Client: The target is a mitochondrial import inner membrane translocase subunit from Lichtheimia, possibly just one domain: MADGEQGLPGGLGGVSTDPTTPKQTVDDYLKQYGGPNSALSKNCDPECSAAADEQKRQECYKTCIKAIAPLMDLPEPQF

The starting binder is a nanobody: DVQLVESGGGLVQPGGSLRLSCAASESIAGVMMLAWYRQGPGEQRELVAVIFSNGNTQYADSVKGRFTISRDNAKNMVYLLMSNLRPEDTAVYYCNRIEHEPWGQGTQVTVSS

Modelled complex:
Amino acid sequence: MADGEQGLPGGLGGVSTDPTTPKQTVDDYLKQYGGPNSALSKNCDPECSAAADEQKRQECYKTCIKAIAPLMDLPEPQF
Amino acid sequence: DVQLVESGGGLVQPGGSLRLSCAASESIAGVMMLAWYRQGPGEQRELVAVIFSNGNTQYADSVKGRFTISRDNAKNMVYLLMSNLRPEDTAVYYCNRIEHEPWGQGTQVTVSS
């Protein structure tokens, strides 16, 4: 009964484990469109990786991605 | 919140240059992302350039190589230097924080021979 079916926890209690949520995360977007030398990572990582807490880090990345995505012809994030 | 007021627009011929200014009511040193947007007649407002607090910049492809965004934290100013202007650059230009309201009145740039 520990499998992830129907949204049950699979040992990922500190991360969103709700597979029915339609919104993508910052980390999902960065995995798909970011990279070590991408403009997305080069601009967002220095600004956002030093944030004081996770809430501020998430807001920083959300704002940075929304700014950069239209300039890079990337899909609008669905956060 | 920081209030931002645009100025420096005007009428210029194709190939010309113009520098827009954006005066902030408070220190911009803590503002991580500042931007110029533009809105042409009957068009949606589009992002033109972004400058980060660390000095990094990004531009829309349509203006890359022609426009330069800069910030002067000591003077609380953001600038957009526009070079090699084209008629399609005609728009009202706005300075703002990313996805922040309200918008100012903007400054009109008209490129026409």
């Amino acid at each position: 009964m520990a499998d992830g079916e129907q949204g049950l926890p699979g040992g990922l209690g500190g991360v969103s484990t709700d597979p029915t949520t339609p919104k993508q995360t910052v980390d999902d977007y960065l995995k798909q469109y970011g990279g070590p030398n991408s403009a997305l990572s080069k601009n967002c990582d220095p600004e956002c990786s030093a944030a004081a807490d996770e809430q501020k880090r998430q807001e920083c990345y959300k704002t940075c991605i929304k700014a950069i995505a239209p300039l890079m012809d990337l899909p609008e994030p669905q956060f | 919140d920081v209030q931002l007021v645009e100025s420096g627009g005007g009428l210029v011929q194709p190939g010309g240059s113009l520098r827009l200014s954006c005066a902030a009511s408070e220190s911009i040193a803590g503002v991580m992302m500042l931007a110029w947007y533009r809105q042409g007649p009957g068009e949606q407002r589009e992002l033109v350039a972004v400058i980060f607090s660390n000095g990094n910049t990004q531009y829309a492809d349509s203006v890359k190589g022609r426009f330069t965004i800069s910030r002067d934290n000591a003077k609380n100013m953001v600038y957009l230097l526009m070079s090699n202007l084209r008629p399609e650059d005609t728009a009202v230009y706005y300075c703002n924080r990313i996805e922040h309201e309200p918008w100012g009145q903007g400054t009109q740039v008209t490129v026409s021979s």

Where does it sit?

Consultant: On a mostly helical surface formed by target residues K42, N43, P46, E47, C60, T63, C64, K66 to I68 and P70 to M72, plus loop residues D73 and E76. Numbering is sequential along each chain, not an antibody scheme. All structures and binding effects here are computed, not measured, and may be mistaken.

Client: Every mutation is in the binder. Its CDR2 residue V50 touches target L71, while in CDR3, I98 touches T63 and A67, and E99 forms a salt bridge with K66. What would you expect from V50H, I98M and E99Q together?

Consultant: Expect weaker binding, likely. No reliable pose emerges. Polarity beside L71 or the lost charge pair could be responsible, but the mutations can't be separated. We keep the starting design.

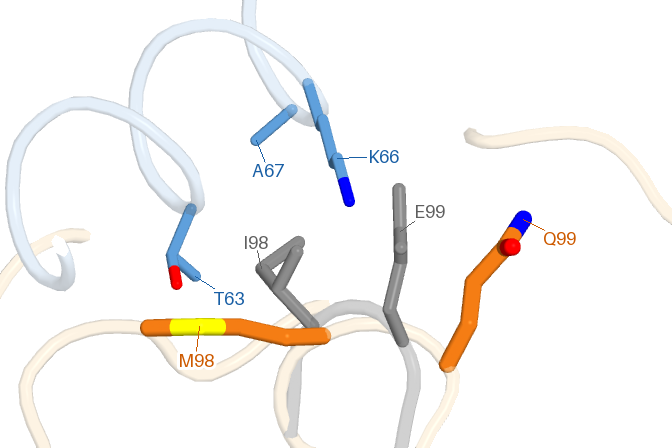
I98M and E99Q overlaid on the earlier pose near target T63, K66 and A67, with old side chains gray, new ones orange and target residues blue. Here and below, any dashes link polar atoms that lie close in one sampled model; the text goes by what most predictions agree on, which may be fewer bonds.

Client: Consider M32K in CDR1, where methionine lies against target E47 and C60. Does it raise, lower or preserve binding?

Consultant: It raises predicted binding greatly, making this the best design so far. Lysine still touches C60 but no longer rests against E47. A polar residue may suit these acidic surroundings, though no salt bridge appears to explain the gain.

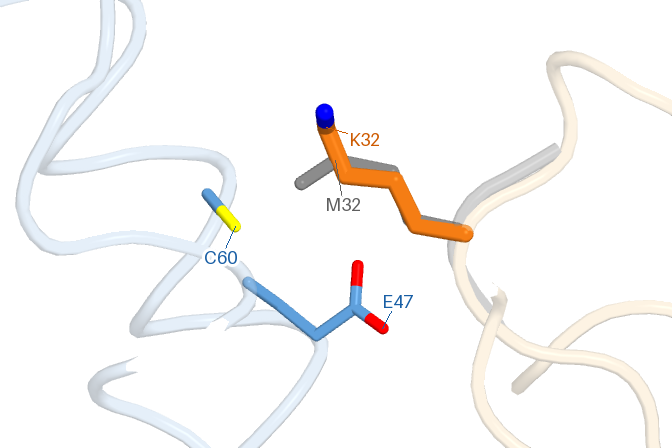
M32K beside target E47 and C60.

Client: Q58 in CDR2 contacts target N43 and I68. Does Q58E bring stronger binding than the best design so far?

Consultant: Yes, stronger binding is predicted, so we keep it. Glutamate retains both contacts, reaches M72 and hydrogen-bonds to N43, as binder N56 now does too. Those bonds probably anchor CDR2.

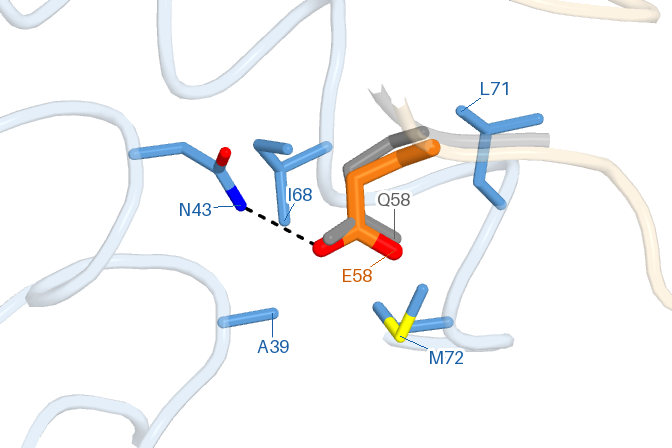
Q58E with target N43, I68 and M72.

Client: What would you expect from M33F, I98V and H100A? M33 in CDR1 touches target T63 and C64, I98 now touches T63, K66 and A67, and H100 in CDR3 has no steady partner.

Consultant: Expect roughly unchanged binding, so none is adopted. Phenylalanine adds E47 and C60, but valine loses K66 and CDR2 sheds some packing. Gains and losses may cancel.

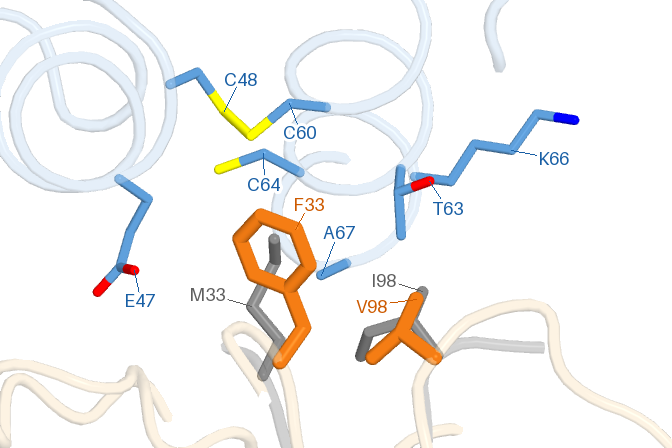
M33F and I98V near target E47, C60, T63 and K66.

Client: Consider I98V alone, shortening that side chain against target T63, K66 and A67. Which way does binding go?

Consultant: Down, in the prediction, so isoleucine stays. Valine again misses K66, and binder E58 loses M72. Isoleucine's extra carbon seems useful, and M33F or H100A may have compensated in the previous variant.

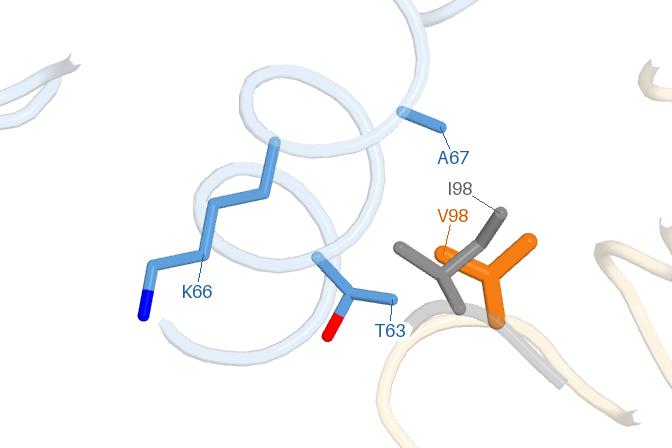
I98V against target T63, K66 and A67.

Client: F52 in CDR2 rests on target N43, E47, C64 and I68. Does F52L strengthen binding?

Consultant: No, predicted binding weakens, and we set it aside. Leucine reaches only N43 and E47, and losing the hydrophobic contact with C64 and I68 plausibly costs something in this design.

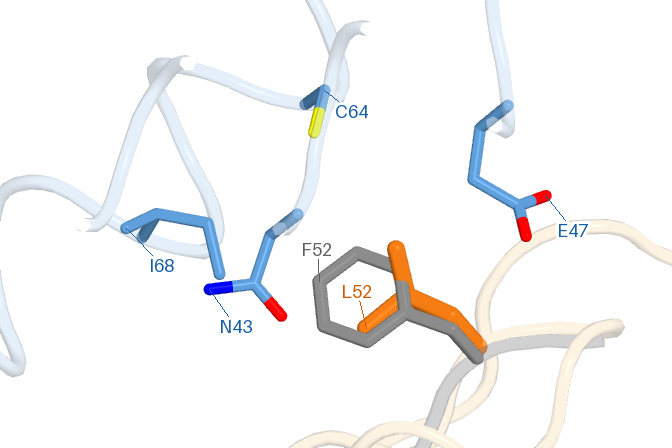
F52L with target N43, E47, C64 and I68.

Client: What would you expect if F52L came with V31I and M33F? V31 in CDR1 has no steady contact, while M33 touches target T63 and C64.

Consultant: Expect stronger binding, probably; all three carry forward. I31 still has no steady partner, and L52 again gives up C64 and I68, but F33 spans E47, C60, T63 and C64. A larger residue at 33 may complement a smaller one at 52, though neither is isolated here.

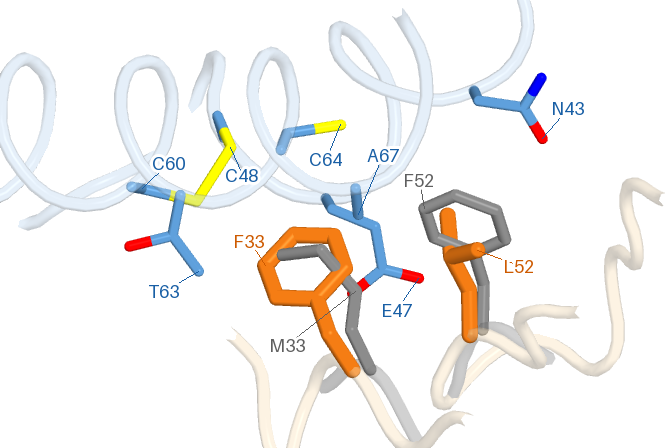
M33F and F52L around target N43, E47, C60 and C64.

Client: Consider L52F, E58Y and E99D. L52 touches target N43 and E47, E58 bonds to N43 and touches I68 and M72, and E99 pairs with K66. Is binding raised, lowered or preserved?

Consultant: Lowered, by prediction, so we drop them. F52 regains C64 and I68, but Y58 loses I68, V50 loses L71, and D99 hardly reaches K66. Aspartate may be too short for the salt bridge.

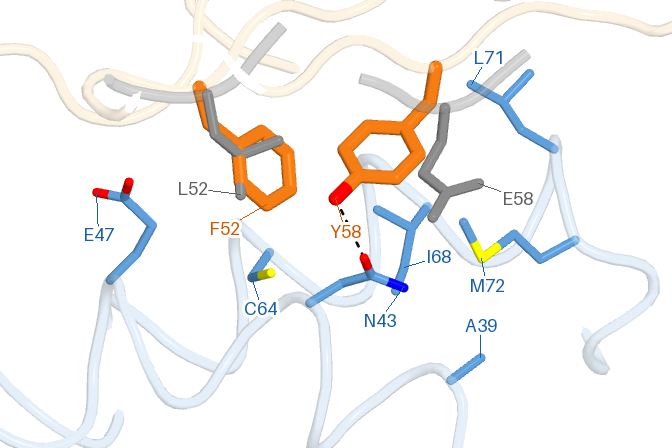
E58Y and L52F near target N43, C64, I68 and M72.

Client: Do K32S, F33M and N54V improve binding? K32 now hydrogen-bonds to the backbone of target E47, F33 spans E47, C60, T63 and C64, and N54 in CDR2 bonds twice to E47.

Consultant: Yes, the modelled binding is stronger, giving a new best design so far. S32 hydrogen-bonds to E47, V54 packs against it while keeping a backbone bond, and binder S53 regains its own backbone bond there. M33 retreats to T63 and C64. A better fit around E47 seems likely, with the credit shared.

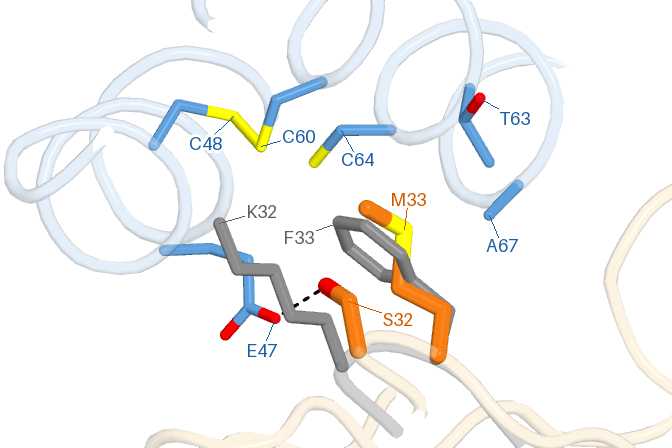
F33M and K32S near target E47, C60, T63 and C64.

Client: What would you expect from V50L, N56H and E99A? V50 touches target L71, N56 in CDR2 bonds to N43 and the K42 backbone, and E99 pairs with K66.

Consultant: Expect much weaker binding, with no dependable pose; none is kept. Alanine cannot form the salt bridge, and the larger residues may fit poorly, but the cause is unresolved.

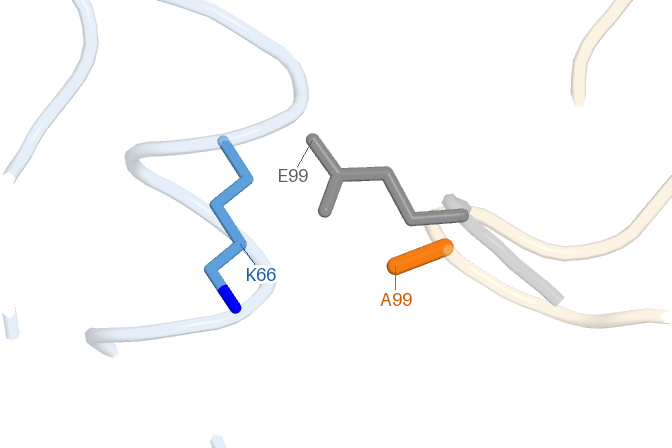
E99A overlaid on the earlier pose beside target K66.

Client: Consider L52N, N56S and Y59R, all in CDR2. L52 touches target N43 and E47, N56 bonds to K42 and N43, and Y59 grazes L71. What happens to binding?

Consultant: It is predicted to fall sharply, so we discard them. N52 bonds to the N43 backbone and R59 still only grazes L71, while S56 loses both hydrogen bonds. Serine may be too short to bridge those residues.

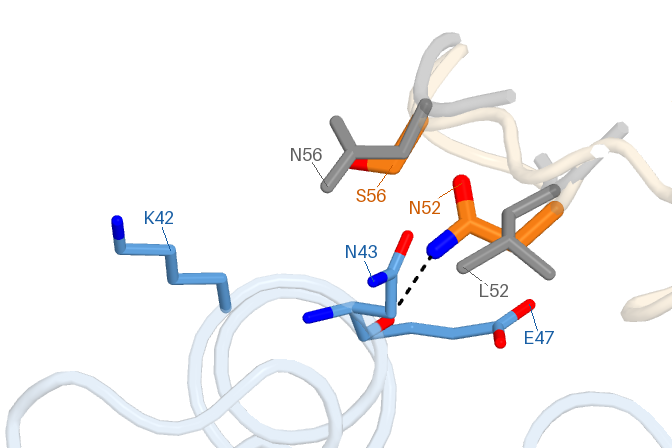
L52N and N56S with target K42, N43 and E47.

Client: Does I98L, reshaping the side chain against target T63, K66 and A67, give stronger binding?

Consultant: No, predicted binding is much weaker, and I98 stays. Leucine keeps T63 and A67 but, like valine, misses K66. Since it matches isoleucine in size, shape appears to matter.

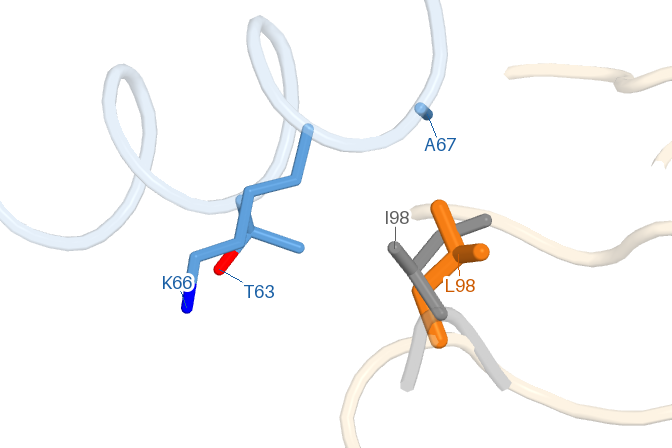
I98L against target T63, K66 and A67.

Client: What would you expect from V50W, where valine touches target L71?

Consultant: Expect far weaker binding, without a trustworthy pose, so valine stays. Tryptophan is probably too bulky, consistent with the setbacks in variants carrying histidine or leucine here.

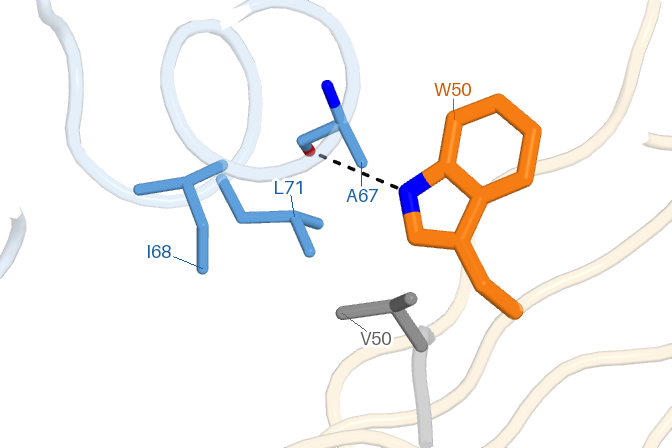
V50W near target A67, I68 and L71.

Client: Consider S32L, replacing the serine that hydrogen-bonds to target E47. Does binding rise, fall or hold?

Consultant: The prediction falls, so we retain serine. Leucine's side chain cannot hydrogen-bond and only brushes E47 and C60. Along with the earlier methionine, this suggests the position prefers polarity.

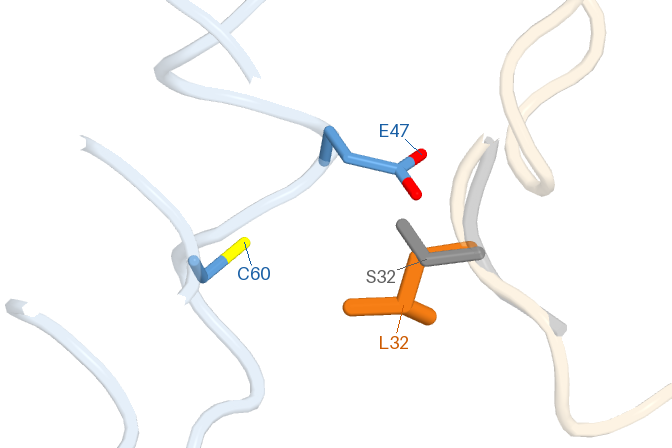
S32L beside target E47 and C60.

Client: Do M33F, L52F and I98V together strengthen binding? M33 touches target T63 and C64, L52 touches N43 and E47, and I98 touches T63, K66 and A67.

Consultant: No, computed binding weakens greatly, and none is adopted. Both rings add contacts, but V98 loses K66, V50 loses L71, and framework L47 loses target P70. Two rings around C64 may shift the binder, compounding valine's cost.

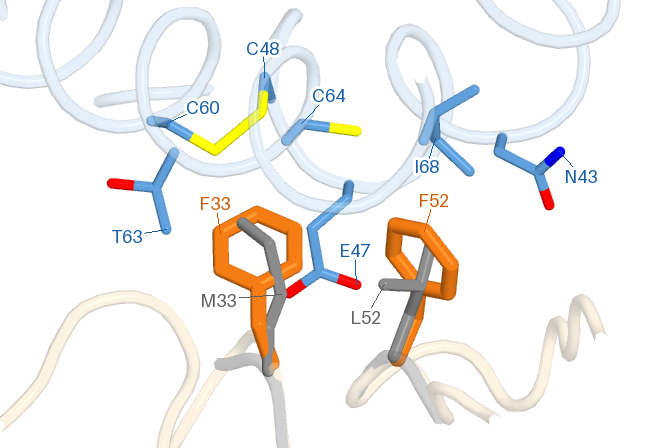
M33F and L52F around target E47, C60, C64 and I68.

Client: What would you expect from L52F alone, with leucine currently on target N43 and E47?

Consultant: Expect roughly unchanged binding, so leucine remains. The ring gains C64 and I68 while V50 loses L71, perhaps an even trade. Phenylalanine's earlier advantage seems to depend on its neighbours.

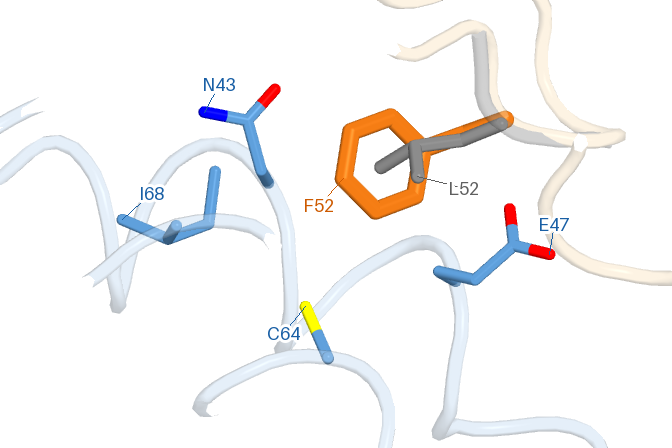
L52F with target N43, E47, C64 and I68.

Client: Consider L52V, N56S and E58S. All three current residues contact target N43, with L52 also on E47, N56 on K42, and E58 on I68 and M72. Is binding raised, lowered or preserved?

Consultant: Lowered greatly, by prediction, with no credible pose, so we drop them. Shortening all three probably strips away the support around N43.

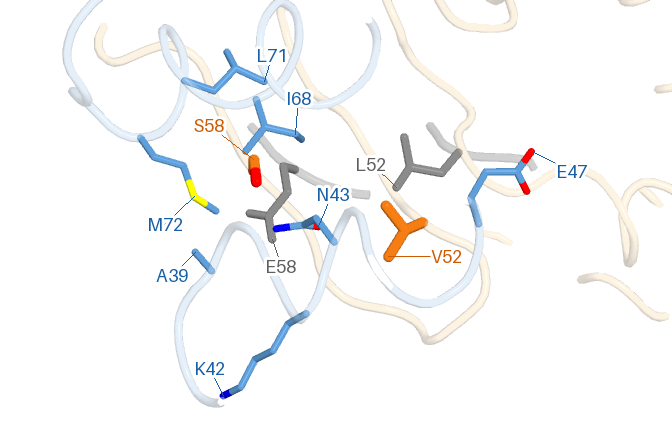
E58S and L52V near target N43, E47, I68 and M72.

Client: Which design is best overall?

Consultant: The one carrying V31I, M32S, F52L, N54V and Q58E. It has a confident modelled interface and is predicted to bind far better than the start: DVQLVESGGGLVQPGGSLRLSCAASESIAGISMLAWYRQGPGEQRELVAVILSVGNTEYADSVKGRFTISRDNAKNMVYLLMSNLRPEDTAVYYCNRIEHEPWGQGTQVTVSS

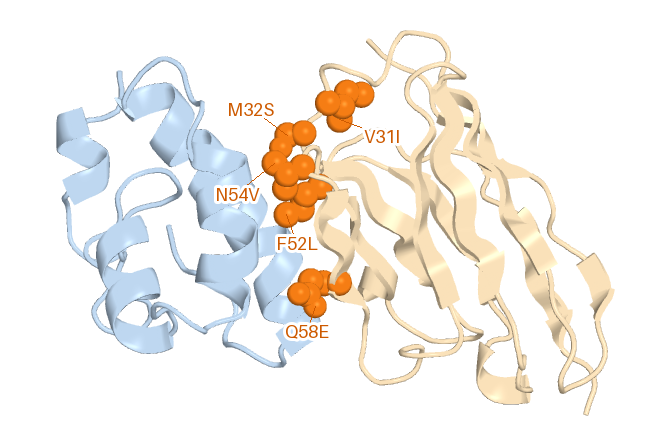
The final complex, with the target pale blue, the binder pale orange and side chains that differ from the start as orange spheres.

Client: What does this target want from a binder?

Consultant: The predictions favor hydrogen bonds to target E47 from a polar residue at binder position 32, from S53 and from the backbone at 54. They favor asparagine at 56 and glutamate at 58 around target N43. Hydrophobic contact comes from binder L47 and a compact V50 against target L71, methionine at 33 against T63 and C64, and leucine or phenylalanine at 52, depending on its neighbours. In CDR3, they favor isoleucine at 98 and glutamate at 99, both reaching target K66.

They argue against bulk at 50, leucine at 32, and valine or leucine at 98. Shortening 56, replacing E99 and pairing rings at 33 and 52 also look risky, though that evidence comes only from combined mutations.